# Editing an antibody Fv against a tail assembly chaperone

The target is the tail assembly chaperone of Thomasclavelia spiroformis.

Target sequence: MELTINGKVYQFKASIAFMRLANNLVEEKVDNTNLAQKVGLRYLIAGLIDGDVEQLINALDFMNTGFDQRLTRKEIEDFIEDENVDVDGIFEMVLDFLSKANVSKRTYNVLMEQVNREKARRKAMMKA

Starting Fv, with its heavy chain (HC) and light chain (LC) each numbered sequentially: VH: EVQLQQSGPVLVKPGASVKISCKASGYASTSLDFHWVRQSNGKSLEWIGRIHTVLDKTSYKHNFKDKASLTVDKSSSTAYMELHSLTSEDSAVYYCARALFKYWGQGTTLTVSS VL: QAVVTQESALTTSPGETVTLTCRSSTGDVTSSNFANWVQEKPDHLFTGLIAGTVNRLPGVPARFSGSLIGDKAALTITGAQTEDEAIYFCALFINKERVFGGGTKLTVL

Predicted structure:
Amino acid sequence: MELTINGKVYQFKASIAFMRLANNLVEEKVDNTNLAQKVGLRYLIAGLIDGDVEQLINALDFMNTGFDQRLTRKEIEDFIEDENVDVDGIFEMVLDFLSKANVSKRTYNVLMEQVNREKARRKAMMKA
Amino acid sequence: EVQLQQSGPVLVKPGASVKISCKASGYASTSLDFHWVRQSNGKSLEWIGRIHTVLDKTSYKHNFKDKASLTVDKSSSTAYMELHSLTSEDSAVYYCARALFKYWGQGTTLTVSS
Amino acid sequence: QAVVTQESALTTSPGETVTLTCRSSTGDVTSSNFANWVQEKPDHLFTGLIAGTVNRLPGVPARFSGSLIGDKAALTITGAQTEDEAIYFCALFINKERVFGGGTKLTVL
């Protein structure tokens, strides 16, 4: 995945480094233990589905990690704030990319299944 | 395979309203946005608008704000476009598209005639 | 109102490289315009090729590439094939709206 920002081409990859950076944002306790499980990738993707701009910034920053042409978070923020930028298109592109990547596609599919189950539960409750 | 299945052709008189459906299946059912586009007389395409299937947020091209109303049935992955106050200028083939315009429906021919 | 302009027709031969362009009436095309390229084959068979100016969509053959060239978005077909004969539309994001060009009819002889 690539974006051109201020005339420079930047690359993005759903890498293991991306997954680790995302997972370091959020932890949940493992049941019946004092251990914490890093679940930040799930929360990042859920935020992207909900149109959370902070998660879009995190996704772009973390996916650019490890490339020679580096974006700063300030450059990402300025790009997203530009009224001429198709922010909705960027959300759609990032989610499409993550839905297919080996490190993220399972998490994406689990979230979409949960969204579909919640819709079905609400529909069944309304008929009851 | 990805499929976007649209409702059949429609013939109506001026002033009527119509509702066109687009059902997503396969990979297209996992995308979040439905886009709607029309093609008049096999000419250029016009973007009508989009709807986000989780947030129900809509965006319209300025000249379609009072012409089109976009809705979605989240449980069936079906989007709807209602077209209001039809004139002969609205006669066109109407398409839905998803996944960054990767996948398109087969089109719905709308004919508005007196 | 913004106008997006494409070549009306281009002719190429199998194995040749051809470049289609997409210009905006409002100024230079940049990545902010989030260019899309869409192929229409006979009987209204539409499929997307490129999104976000440079990103090839899944299943699209590697011979298709998107870029910015000068002040325009471009679709390059490297090693054109006879099945590439089609109409190609670009769409640009301009002033919070999507604007399609008139389409380029590509003939492969």

All structures and effects on binding described here come from computation, not from experiment.

## 1. LC R98P

LC R98, in CDR-L3, forms a salt bridge with target D86. Replacing it with proline is predicted to impair binding, so the starting Fv remains the parent. The modelled complex is too uncertain to assign contacts, but proline has no polar group to offer D86 and may distort the loop.

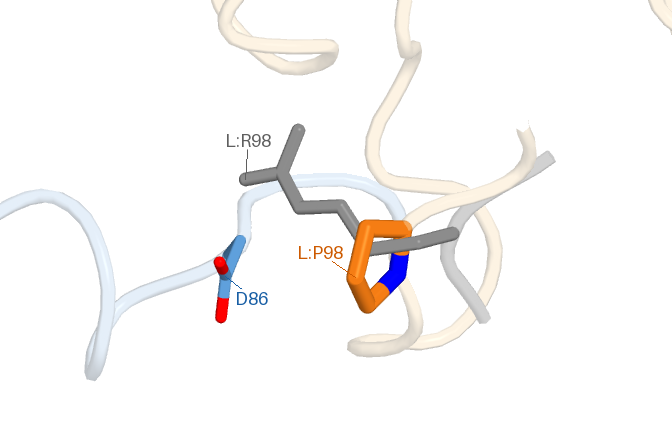
LC R98P near target D86, with the old side chain in gray, the new one in orange and the target in blue. Dashes in these pictures mark polar contacts in a single prediction; a bond that most other predictions lack is treated as absent in the text.

## 2. LC R98Y

The same arginine, paired with target D86, now becomes tyrosine. Predicted binding is stronger, and this design becomes the parent. The tyrosine rests against D86 and hydrogen-bonds to it, while HC R50 moves its salt bridge from target D88 to D86. LC S32 also gains a hydrogen bond to target D82. The benefit may come from giving D86 two complementary partners.

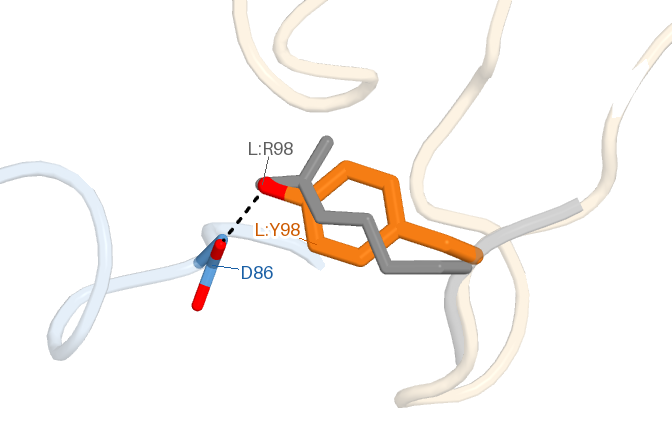
LC R98Y beside target D86.

## 3. LC S32F

In CDR-L1, LC S32 hydrogen-bonds to target D82 and touches N84. With phenylalanine here, the Fv is expected to be a much weaker binder. The ring reaches target F79, D82 and V85, but the hydrogen bond is gone. Covering a carboxylate with a bulky nonpolar group probably costs more than the added packing returns.

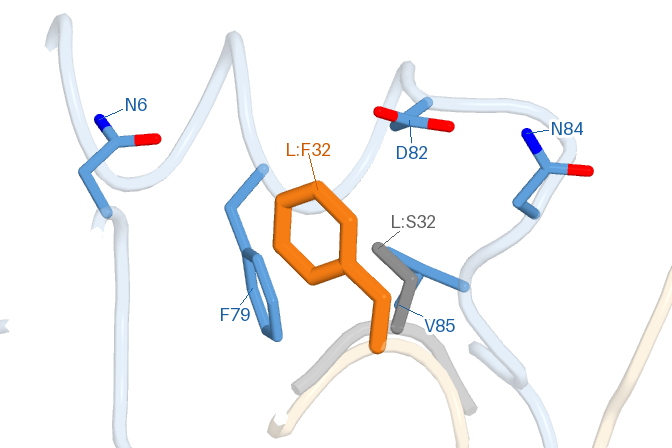
LC S32F with target F79, D82, N84 and V85.

## 4. LC P58V

LC P58, in CDR-L2, only grazes target K100. Valine is predicted to be harmless but no help, and is not kept. It makes fuller contact with K100, a gain perhaps offset by contacts lost elsewhere with target M112 and E2.

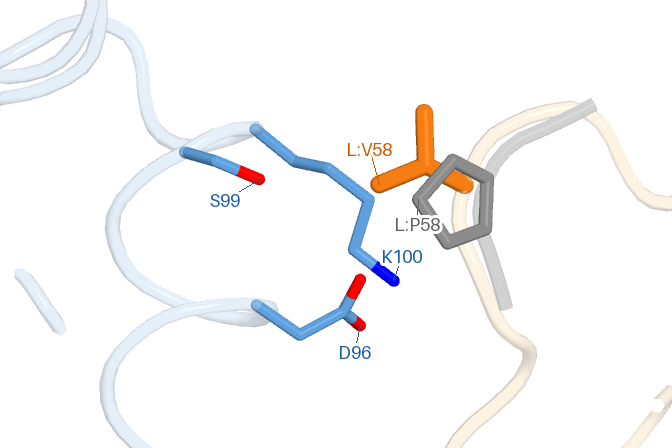
LC P58V near target D96, S99 and K100, with the parent superimposed on the new pose.

## 5. LC S31V

LC S31, in CDR-L1, lies against target T4 and hydrogen-bonds to its backbone. The valine variant underperforms badly in silico. It still touches T4 but cannot make the hydrogen bond, and LC N55 loses its packing against target E2. A branched side chain may be too bulky for this spot.

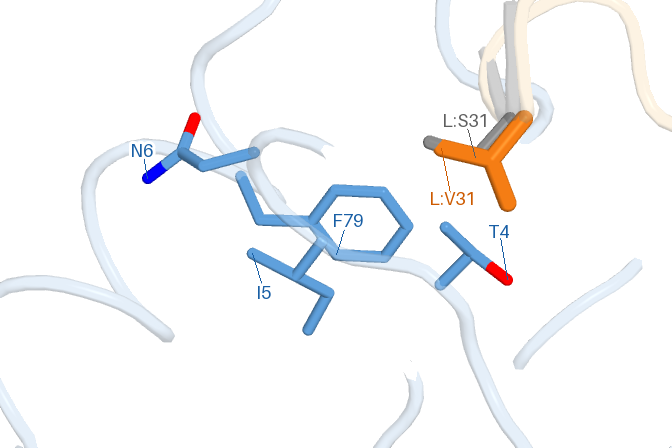
LC S31V with target T4, I5, N6 and F79.

## 6. HC L100F

HC L100, in CDR-H3, sits against target E92 and M93. Phenylalanine is predicted to improve binding and is carried forward. The ring keeps both partners and may cover their nonpolar portions more fully. CDR-H1 contacts shift too, including a new hydrogen bond from HC S29 to target D96, while HC D73 loses a salt bridge with target K123, so the effect may not be purely local.

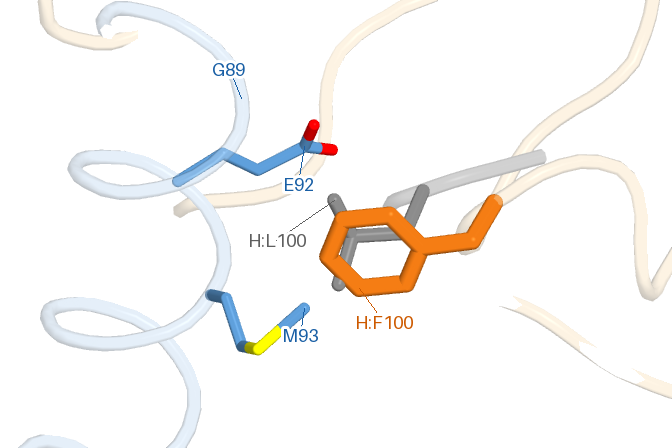
HC L100F with target G89, E92 and M93.

## 7. HC L32G + HC D33T

In CDR-H1, HC L32 leans on target E92 and D96. HC D33 makes a backbone hydrogen bond to E92, although their negative charges lie close together. Changing the pair to glycine and threonine makes predicted binding weaker. Threonine hydrogen-bonds to E92, but glycine hardly reaches that residue, and HC S29 loses its bond to D96. Lost leucine packing is a plausible cause, though neither edit is tested alone.

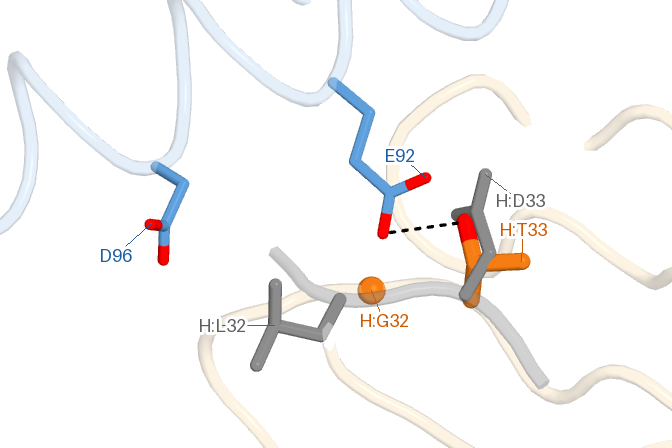
HC L32G + HC D33T with target E92 and D96.

## 8. LC S31G + LC V54S

In the parent, LC S31 hydrogen-bonds to the backbone of target T4 and N6, and LC V54, in CDR-L2, touches target V9. The double edit outperforms the parent in silico and takes its place. Glycine just brushes target T4 and F79, while the new serine hydrogen-bonds to target E2. That bond, reduced crowding at LC 31, or both could be responsible. The old serine's hydrogen bonds appear dispensable in this combination.

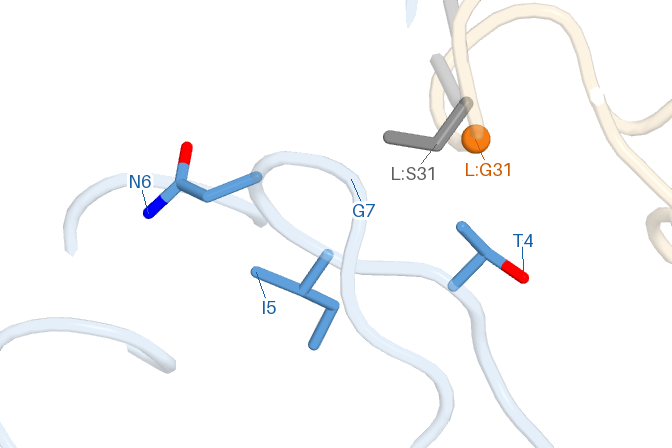
LC S31G beside target T4, I5, N6 and G7.

## 9. LC G31N

LC G31, in faint contact with target T4 and F79, changes to asparagine. Predicted binding is far weaker. Asparagine presses against T4, while target E2 loses both its hydrogen bond with LC S54 and its packing with LC N55. Together with the valine result, this suggests that side chains larger than serine, polar or not, disturb the CDR-L2 contacts.

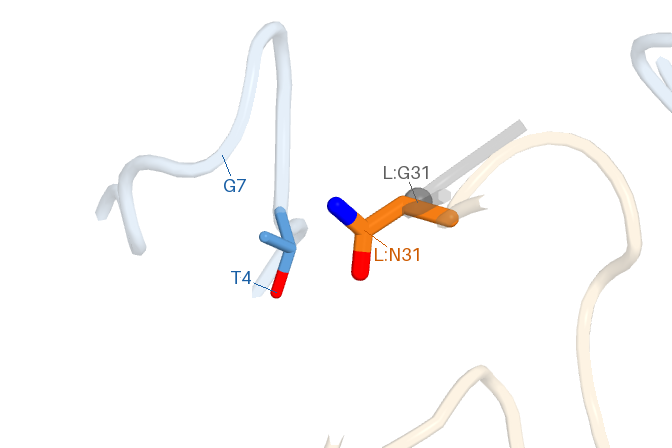
LC G31N with target T4 and G7.

## 10. HC S29V

HC S29, in CDR-H1, now has only marginal contact with target D96 and S99. Valine leaves predicted binding about the same, and the parent stays. The new residue finds no consistent partner, which suggests that this position contributes little.

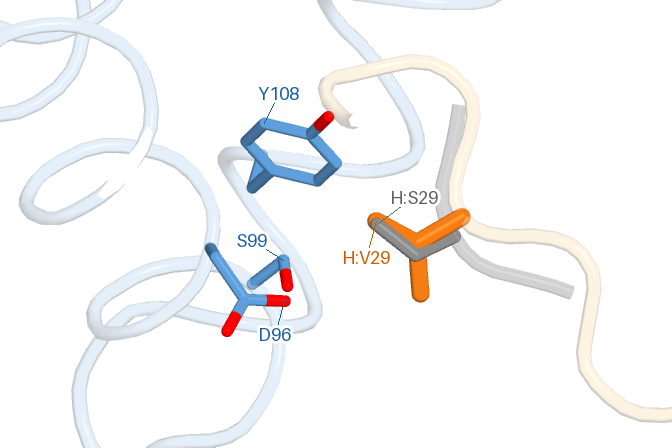
HC S29V near target D96, S99 and Y108.

## 11. HC D33K

This edit reverses the charge of HC D33, which touches target E92 and bonds to it through the backbone. Lysine is predicted to be very harmful. It contacts E92 and hydrogen-bonds to the backbone of target D88, but the backbone bond to E92 disappears, and HC H52 and HC L55 lose contact with D88. The long side chain seems to disrupt an arrangement worth more than the charge match.

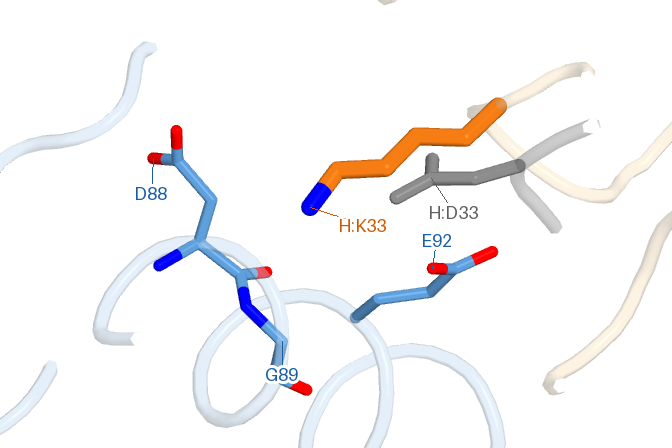
HC D33K with target D88, G89 and E92.

## 12. HC S31R

HC S31, in CDR-H1, makes a backbone hydrogen bond to target Y108. The arginine variant is expected to be a weaker binder. It loses that bond and only skims target E92 and Y108, forming no salt bridge. Its bulk may pull the loop out of position.

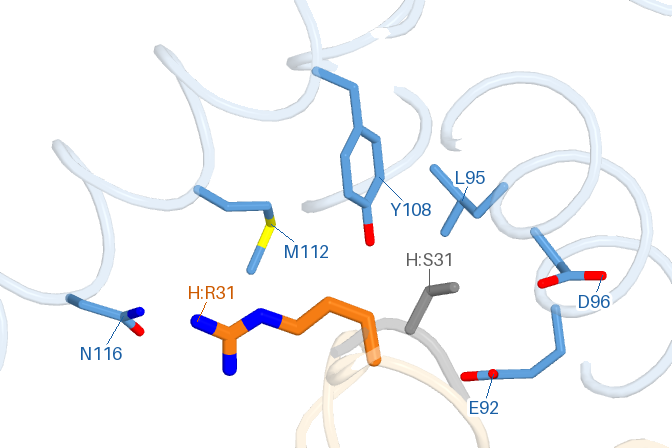
HC S31R with target E92, D96, Y108 and M112.

## 13. HC F101Y + LC F34L

HC F101, in CDR-H3, has no lasting contact with the target, while LC F34, in CDR-L1, rests on target M93. With tyrosine and leucine in their places, the design roughly matches the parent in silico and is not kept. Tyrosine likewise finds no partner, and leucine meets target I90 instead of M93. One hydrophobic contact may simply replace another.

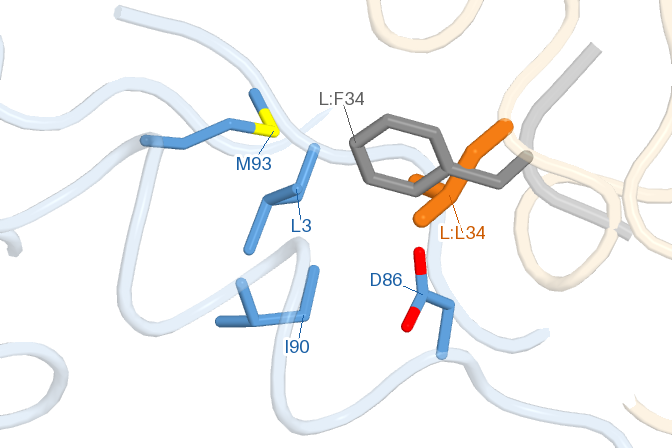
LC F34L with target L3, D86, I90 and M93.

## 14. HC D33L + HC V54L

Leucine replaces both HC D33, beside target E92, and HC V54, which contacts target I49 from CDR-H2. Predicted binding is essentially unchanged, so the parent stands. HC L33 keeps the backbone bond to E92, and HC L54 touches target M112. Removing the charge repulsion brings no net gain in this pair, possibly because packing against target D88 and D96 is lost elsewhere.

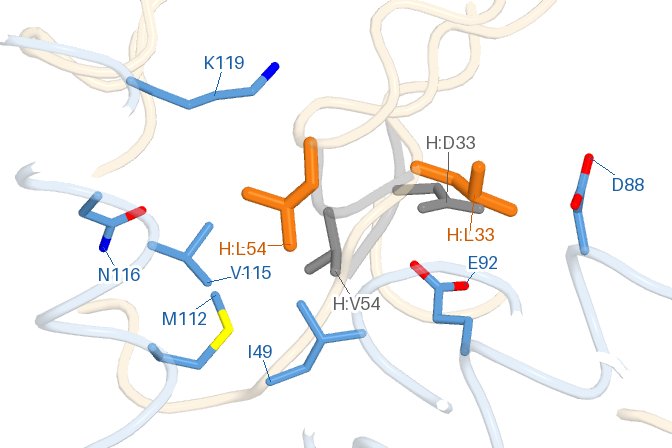
HC D33L + HC V54L with target I49, D88, E92 and M112.

## The final design and what the target favors

Design 8 is the best overall. It carries HC L100F + LC S31G + LC V54S + LC R98Y, its interface is modelled with confidence, and its predicted binding is far stronger than that of the starting Fv.

Final sequence: VH: EVQLQQSGPVLVKPGASVKISCKASGYASTSLDFHWVRQSNGKSLEWIGRIHTVLDKTSYKHNFKDKASLTVDKSSSTAYMELHSLTSEDSAVYYCARAFFKYWGQGTTLTVSS VL: QAVVTQESALTTSPGETVTLTCRSSTGDVTGSNFANWVQEKPDHLFTGLIAGTSNRLPGVPARFSGSLIGDKAALTITGAQTEDEAIYFCALFINKEYVFGGGTKLTVL

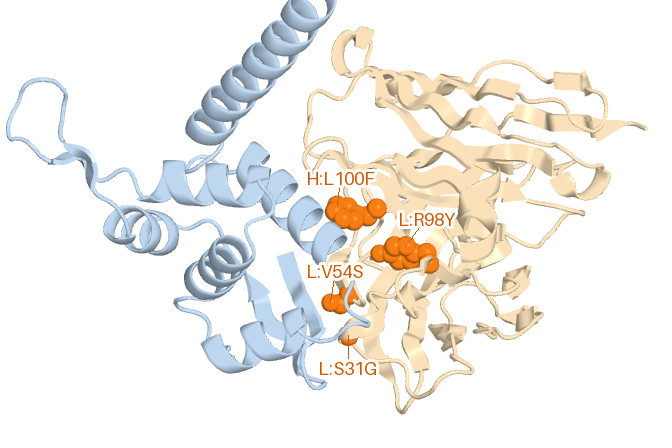
The whole final complex, with the target in pale blue, the binder in pale orange and the side chains that differ from the start as orange spheres.

The predictions favor well-placed polar partners for the target's acidic residues: tyrosine at LC 98 and arginine at HC 50 for D86, with HC K57 pairing with D88. They also favor an aromatic ring at HC 100 over target E92 and M93. Near the target's N-terminus, the preferred combination is glycine at LC 31 with a small hydrogen-bond donor at LC 54 facing E2.

In CDR-H1, the features that appear worth preserving are the packing of HC L32 and the backbone hydrogen bonds from HC 31 to target Y108 and from HC 33 to target E92. The models disfavor proline at LC 98, valine or asparagine at LC 31, and phenylalanine in place of the small, polar LC S32. Although the site is acidic, positive charge alone is not enough: arginine at HC 31 and lysine at HC 33 are both predicted to weaken binding.